# Designing a minibinder against a BsuPI-domain protein from Halobacteria

The target is an intracellular proteinase inhibitor BsuPI domain-containing protein from Halobacteria, and the binder is a small designed protein.

Target sequence: MSPADGPTGKREDRHGFDDTKSPITDALGKFVPQAIVKRSLSLSVRTDKETYAPGEPVELTVEIENRLPLPVAVHTPTHRLWGWTVDGELEASDEQIYLPESPSKLSFRAGERKVLTQTWNGLLKRVGDDDTPTRWVEPTCGVHEIGAYLALDGTRPEDTTEIRIAD
Starting binder sequence: SDGLKRLTFIFNGKKGALIHIVDFEKNEFTIIDEEKGKTFTLPINFTLQDKRDIIRDYKEFAIRSAKKFGLTLDIKEDSITPIQNN

Here is the predicted structure of the unmutated complex.
């Protein structure tokens, strides 16, 4: 499979539905019900390497594709649009102190692929109780799971990949 | 079983219809643009929750959308019809 599916207008025209000459079709794409839209989006995550030293930064690349030939949008319950995890925990993508609780929206052109990048500093955040400070610890050697997701209610596009941390 | 098999929404315009078909039997979502003569089908594995959400919400969405754009809307609901065994 070619990775040439970056966000371009030309790739979105291959099915002929994303024709700006038909404003009604474009507008109706925005109103496709969320149950359909959520299932029309695909998400993948990959890392720059397979093996890392303890504490070595990991570069994540997340790709999200609108599989419909119509523009769509998804709504999120908070301002968090997407997140990433290490071993199932929400790490550096969690900006908790000032993250608004109000709904937000992520829009895609017909067939659009969004490419997102993030760097994990290679440390695990351990949030304590109100009485204990947050700690940053090195992960154990072995296999770790990197995950990414769109922050939707209910069923959400997501993917995981594995990395190895070794001395 | 008389379960709902398929929902079809036909947004009629002057130069042709835009049609949305949600097929729970085939697990497909189809868009037909009659003016352009184009059809696109996306396979989707609908869950039971997806079916409930779509049945509840799509009709209301379609009605509002048709009113907003001045389109005539036809809604067709196909259910599984018992067939005679031969």
């Amino acid at each position: 499979m070619s990775p040439a599916d970056g966000p371009t207008g030309k790739r979105e025209d291959r099915h002929g539905f994303d024709d700006t000459k038909s404003p009604i079709t474009d507008a109706l794409g925005k109103f496709v019900p969320q149950a359909i839209v959520k299932r029309s989006l695909s998400l993948s995550v990959r890392t720059d390497k397979e093996t890392y030293a303890p504490g070595e930064p990991v570069e994540l690349t997340v790709e999200i594709e609108n599989r419909l030939p119509l523009p769509v949008a998804v709504h999120t319950p908070t301002h968090r649009l997407w997140g990433w995890t290490v071993d199932g925990e929400l790490e550096a993508s969690d900006e908790q102190i000032y993250l608004p609780e109000s709904p937000s929206k992520l829009s895609f052109r017909a067939g659009e692929r969004k490419v997102l990048t993030q760097t994990w500093n290679g440390l695990l955040k351990r949030v304590g109780d109100d009485d204990t400070p947050t700690r940053w610890v090195e992960p154990t050697c072995g296999v770790h799971e990197i995950g990414a997701y769109l922050a939707l209610d209910g069923t959400r596009p997501e993917d995981t990949t594995e990395i190895r941390i070794a001395d | 079983s008389d379960g709902l098999k398929r929902l079809t929404f036909i947004f009629n315009g002057k130069k042709g219809a835009l049609i949305h078909i949600v097929d729970f039997e085939k697990n497909e979502f189809t868009i037909i643009d009659e003016e352009k003569g184009k059809t696109f089908t996306l396979p989707i594995n609908f869950t039971l929750q997806d079916k409930r959400d779509i049945i509840r919400d799509y009709k209301e969405f379609a009605i509002r959308s048709a009113k907003k754009f001045g389109l005539t809307l036809d809604i067709k609901e196909d259910s599984i019809t018992p067939i005679q065994n031969n």

Structures and outcomes alike are computed: each result is a modelled shift in binding, not one observed in a laboratory.

The target's site is largely apolar. Its helices offer I24, A27, L28, A35 and I36, and its loops add F17, F31, V32, P33, L68, P69 and L70. Charge comes from D19, R39 and R67. The starting binder lays its strands and first helix over this surface. On the strands, F11 and L18 meet target L28, F29 meets I36 and L68, and F40 covers F17, L68 and P69. On helix 1, I54 sits against A35 and I36, F61 and F69 both reach F31, and D50 forms a salt bridge with R39.

The starting binder is the first reference. Each design changes the current reference, and a design that ranks higher replaces it. Each heading names the changes, so pause there and predict the result.

## F29M, D50N, D53E

This design combines F29M on strand 3 with D50N and D53E on helix 1, and is computed to be strongly unfavorable. The starting binder stays the reference. There, F29 packs against target I36 and L68, D50 pairs with R39, and D53 lightly touches A35. The model settles on no reliable placement for the new design, so its contacts cannot be read. Asn carries no charge, so losing the pairing with R39 may contribute, but the three changes cannot be separated.

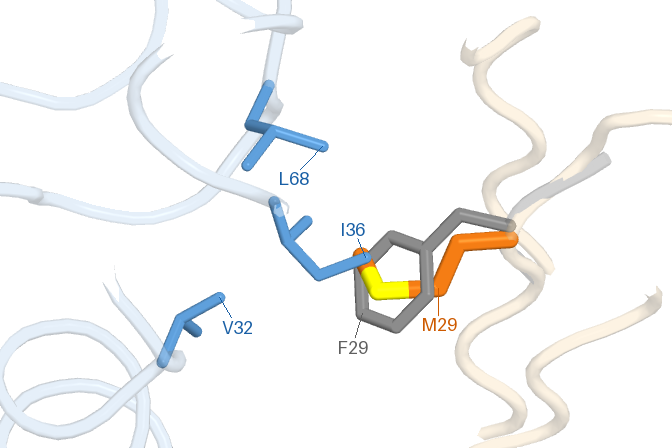
F29M on binder strand 3, laid onto the earlier design's pose, with the old side chain in gray, the new one in orange and target residues V32, I36 and L68 in blue. Here and below, any dashes link polar atoms that lie close in one sampled model; a bond that most other predictions lack is treated as absent in the text.

## H20R, D53E

H20R on strand 2 and D53E on helix 1 are together predicted to be advantageous, and this design becomes the reference. H20 has no steady contact with the target, whereas R20 lightly touches L28, G29, F31 and L70. E53 now packs against A35, which D53 only grazed, and the unchanged F69 gains I24. Both new side chains are longer, which probably helps them reach the target.

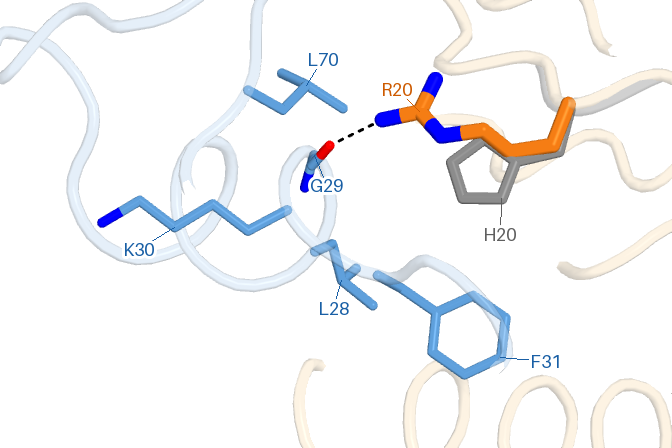
H20R on binder strand 2, with target residues L28, G29, K30, F31 and L70.

## D50E, I54A, F69Y

Three helix 1 changes, D50E, I54A and F69Y, give a design that ranks lower in the prediction, so the reference stands. E50 keeps the salt bridge with target R39 and adds a hydrogen bond to T155. A54, however, loses the packing of I54 on A35 and I36, and Y69 exchanges I24 for F31 while keeping A27. Alanine's small side chain is a likely weakness at 54, though the trial does not isolate it.

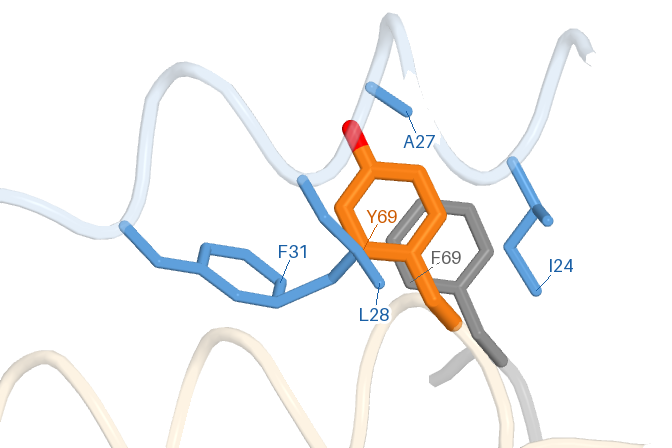
F69Y on binder helix 1, with target residues I24, A27, L28 and F31.

## R20M, F46Y, I54V

With R20M on strand 2, F46Y in a loop and I54V on helix 1, the modelled interaction gets weaker, and the reference is kept. M20 packs against target F31 and V32, more firmly than R20 touched its neighbors, and Y46 still covers I36. V54 only grazes A35 and I36, where I54 packed, and F69 loses I24. Valine is shorter than isoleucine, which may explain the thinner contact at 54. Again, no single change can be blamed.

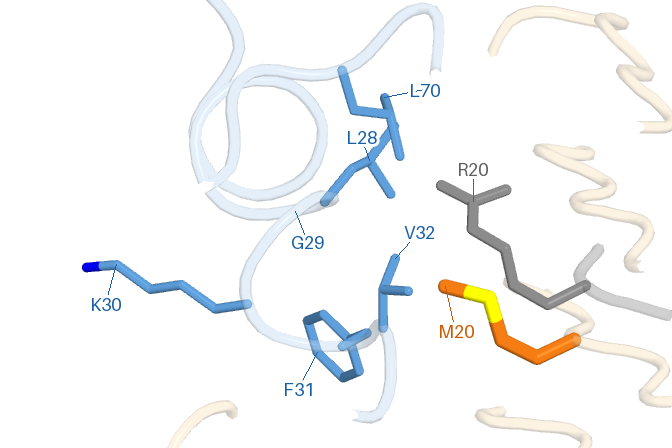
R20M on binder strand 2, with target residues L28, G29, K30, F31, V32 and L70.

## R20Q, F69Y

R20Q on strand 2, paired with F69Y on helix 1, is predicted to be damaging, and the reference does not change. Q20 packs on target F31 but gives up R20's light touches on L28, G29 and L70. Y69 again keeps A27, gains F31 and loses I24. Tyrosine's polar hydroxyl may suit this greasy patch less well than plain phenylalanine, but R20Q could equally be responsible.

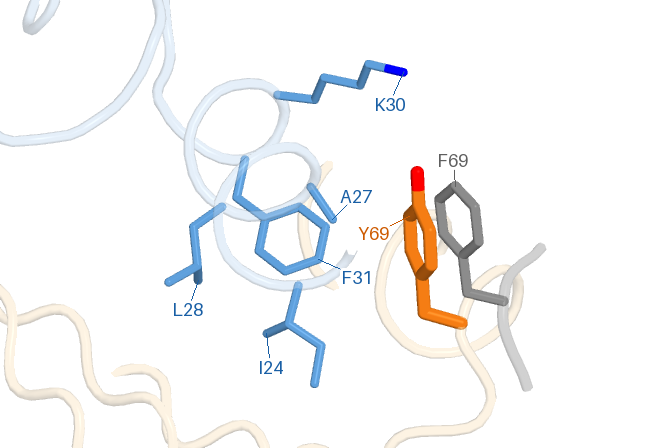
F69Y on binder helix 1, with target residues I24, A27, L28, K30 and F31.

## I31L, T39E, S65A

The changes I31L on strand 3, T39E on strand 4 and S65A on helix 1 are predicted to be tolerated: the design ranks level with the reference, which stays. L31 keeps I31's packing on target P69 and L70 and adds F17. E39 lightly touches F17, and A65 packs on F31 while neighboring F61 lets go of it. Leucine and isoleucine are similar in size and both apolar, which fits the lack of change.

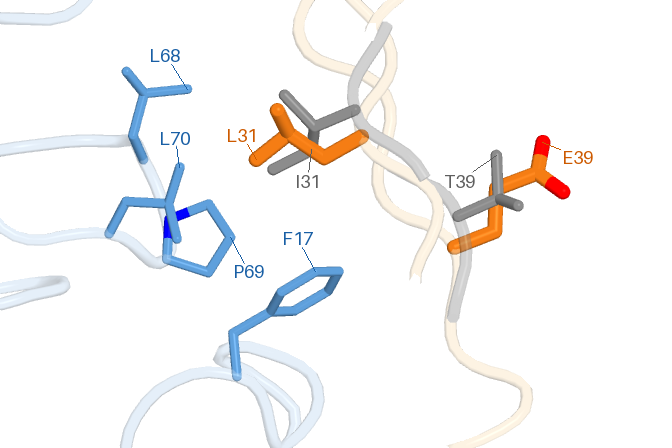
I31L and T39E on binder strands 3 and 4, with target residues F17, L68, P69 and L70.

## R20G, F40L, F61M

Combining R20G on strand 2, F40L on strand 4 and F61M on helix 1 is computed to be strongly unfavorable, and the reference remains. G20 touches nothing steadily. L40 holds target P69 but loses L68, and M61 only grazes F31 and V32, where F61 packed on F31. The binder also shifts on the target, and F69 loses I24. Losing two aromatic rings and a long side chain at once probably leaves too little bulk, though the share of each is unknown.

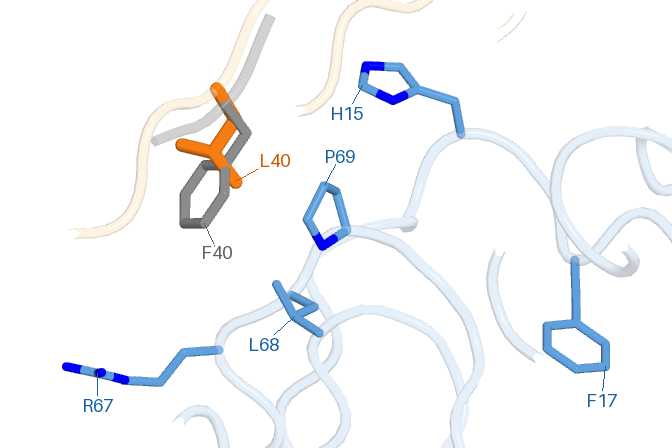
F40L on binder strand 4, with target residues H15, F17, R67, L68 and P69.

## R20Q, L42M

A design with R20Q on strand 2 and L42M on strand 4 ranks lower in the prediction and is not carried forward. M42 keeps all of L42's packing, on target S40, R67 and L68. Q20 grazes L28, F31 and V32, and F69 loses I24. With contacts at 42 unchanged, the loss of arginine's length and charge at 20 is the likelier cause, but that remains an inference.

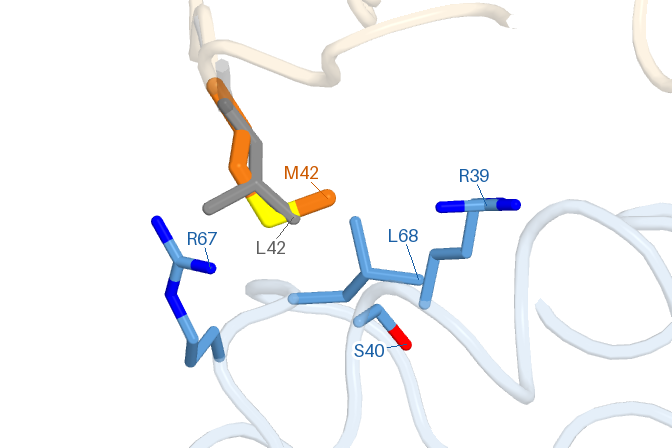
L42M on binder strand 4, with target residues R39, S40, R67 and L68.

## L18Q, F61R

L18Q on strand 2 and F61R on helix 1 leave the predicted ranking essentially unchanged, so the reference stays. Q18 trades packing on target L28 for a light touch on T25. R61 only grazes F31 and Q34, where F61 packed on F31. Contacts thin at both positions, and they do not explain why the design holds level.

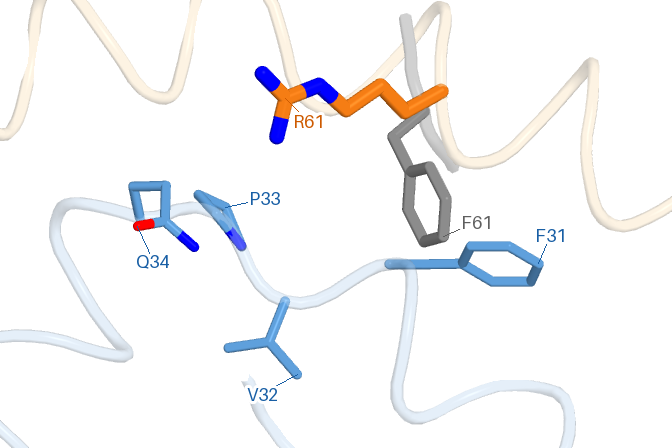
F61R on binder helix 1, with target residues F31, V32, P33 and Q34.

## N45F, E53R

N45F in a loop and E53R on helix 1 are predicted to be tolerated together, with no clear gain or loss, and the reference stays. F45 grazes target R39 just as N45 did. R53 loses E53's packing on A35, while K36 gains a hydrogen bond from its side chain to the backbone of D19. Alanine is a small partner, so losing it may cost little.

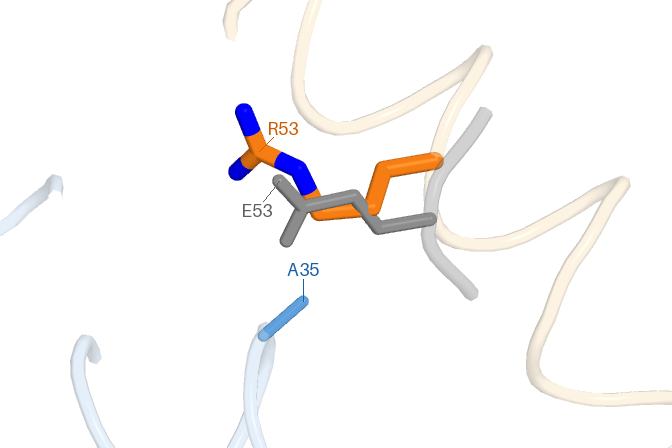
E53R on binder helix 1, with target residue A35.

## D2P, P82L, I83T

With D2P near the start of the chain and P82L and I83T on strand 6, the modelled interaction gets stronger, and this design becomes the new reference. L82 packs on target L28, which P82 did not touch. Positions 2 and 83 have no steady contact before or after. Elsewhere, F11 gains I24 and D50 gains packing on A35 and R39, while F46 loses I36. Leucine's apolar side chain suits L28, a plausible source of the gain, though the other two changes may also contribute.

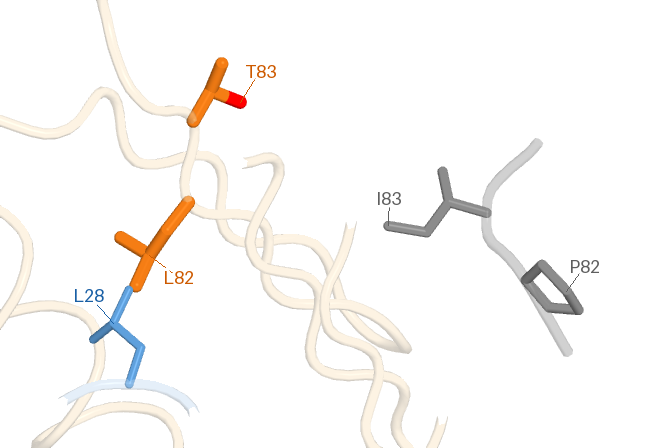
P82L and I83T on binder strand 6, with the old binder laid onto the new pose and target residue L28.

## F11L, P43I

F11L on strand 1 and P43I on strand 4 make no real difference to the predicted ranking, and the reference holds. L11 keeps target T25 and L28 but loses I24, and I43 grazes R67 as P43 did. S65 picks up L28 and Q84 a hydrogen bond to T25, while F69 loses A27 and L82 loses L28. These gains and losses may roughly cancel.

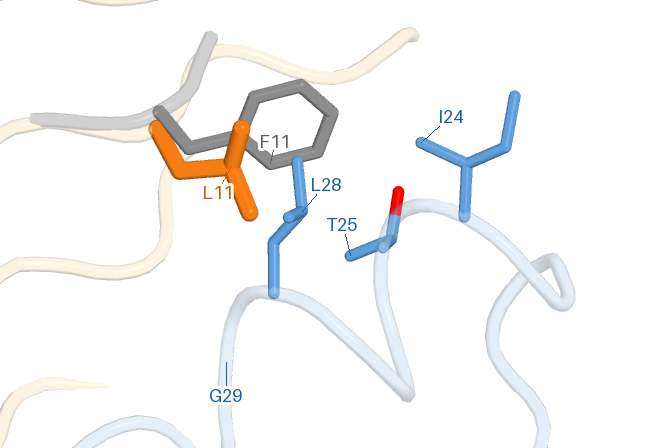
F11L on binder strand 1, with target residues I24, T25, L28 and G29.

## K36N, F61I

K36N in a loop and F61I on helix 1 are computed to be neither favorable nor unfavorable, leaving the reference in place. K36 forms a salt bridge with target D19; N36 loses it and only brushes K21. I61 keeps F31 but drops L28, and F69 loses A27. The contacts do not show why these losses go unpunished.

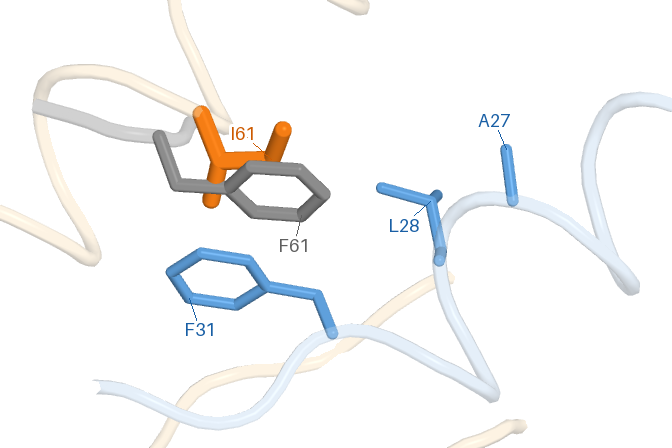
F61I on binder helix 1, with target residues A27, L28 and F31.

## F11L, L18T

F11L on strand 1 joined with L18T on strand 2 is predicted to be tolerated, and the reference is unchanged. L11 again holds target T25 and L28 without I24. T18 gives up packing on T25 for a light touch on G29. S65 gains L28, while F69 loses A27 and L82 loses L28. Leucine is still apolar, which may be enough at 11.

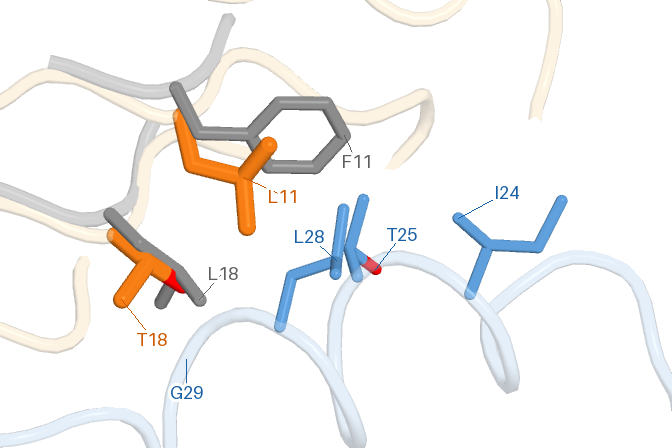
F11L and L18T on binder strands 1 and 2, with target residues I24, T25, L28 and G29.

## I31V, K38W

I31V on strand 3 and K38W on strand 4 produce a design that ranks about level in the prediction, so the reference stays. V31 keeps target L70 but loses F17 and P69. W38 moves from K38's partner, F17, to P69. Tryptophan's large aromatic side chain may make up for what the smaller valine gives away.

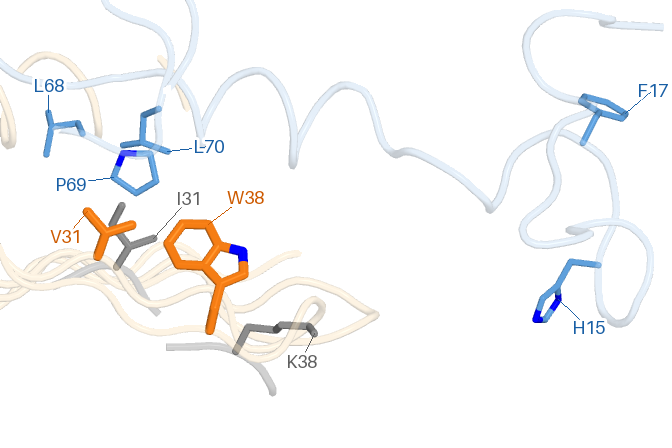
I31V and K38W on binder strands 3 and 4, with target residues H15, F17, L68, P69 and L70.

## T39I, E53D

T39I on strand 4 and E53D on helix 1 bring no meaningful predicted change, and the reference is kept. I39 loses T39's light touch on target F17, and D53 loses E53's light touch on A35. Both contacts were slight to begin with, which fits the flat result.

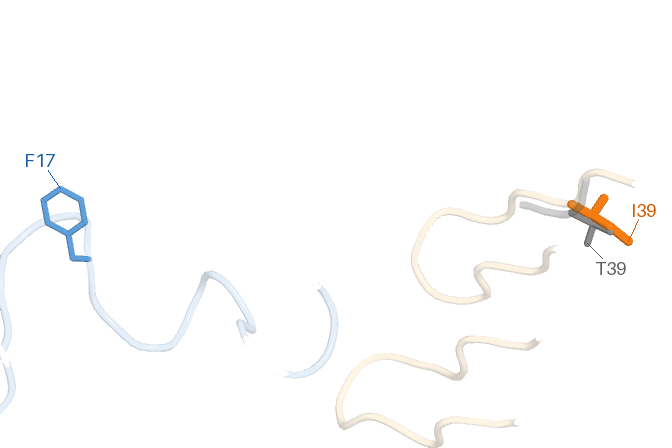
T39I on binder strand 4, with target residue F17.

## The best design

The overall best is the design that introduced D2P, P82L and I83T on top of H20R and D53E. It is predicted to bind far better than the starting binder.

Final binder sequence: SPGLKRLTFIFNGKKGALIRIVDFEKNEFTIIDEEKGKTFTLPINFTLQDKREIIRDYKEFAIRSAKKFGLTLDIKEDSITLTQNN

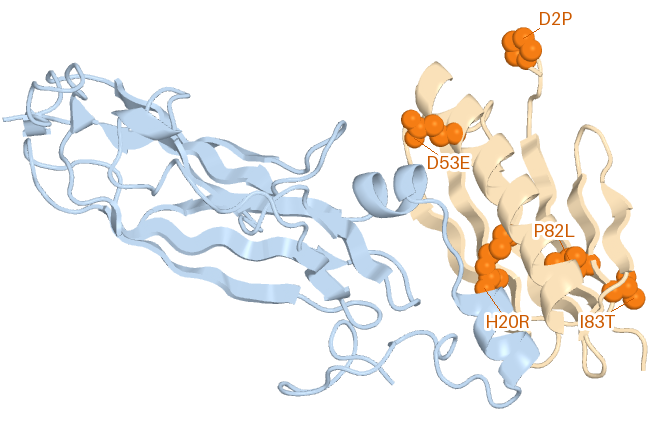
The whole final complex, with the target in pale blue, the binder in pale orange and the side chains that differ from the start as orange spheres.

## What this target wants from a binder

The predictions favor a broad apolar face with a few well-placed charges. On helix 1, I54 covers P33, A35 and I36, and the designs that shorten it to alanine or valine both rank lower. F69 fills the patch around I24 and A27, and both designs with tyrosine there rank lower. Keep both residues, remembering that other changes came along each time.

Position 20 favors arginine, whose side chain hydrogen-bonds to the backbone of target G29 in the final model. Every design replacing it with methionine, glutamine or glycine ranks lower, though never as a lone change. D50 suits the positive R39. Removing its charge coincides with a large predicted loss, and glutamate keeps the salt bridge but appears in a weaker design.

On the strands, F29 and F40 give aromatic bulk against L68, and the designs that lose either one fall sharply, again in company. Leucine at 82 offers L28 an apolar partner and arrives with a predicted gain.

Other positions are forgiving. Position 31 accepts leucine or valine, 11 accepts leucine, and 18, 36, 38, 39 and 53 tolerate varied replacements. Position 61 accepts arginine or isoleucine, although methionine appears in a much weaker design. What to avoid, on these predictions, is trimming several large side chains at once, shortening I54, or giving up the charges at 20 and 50.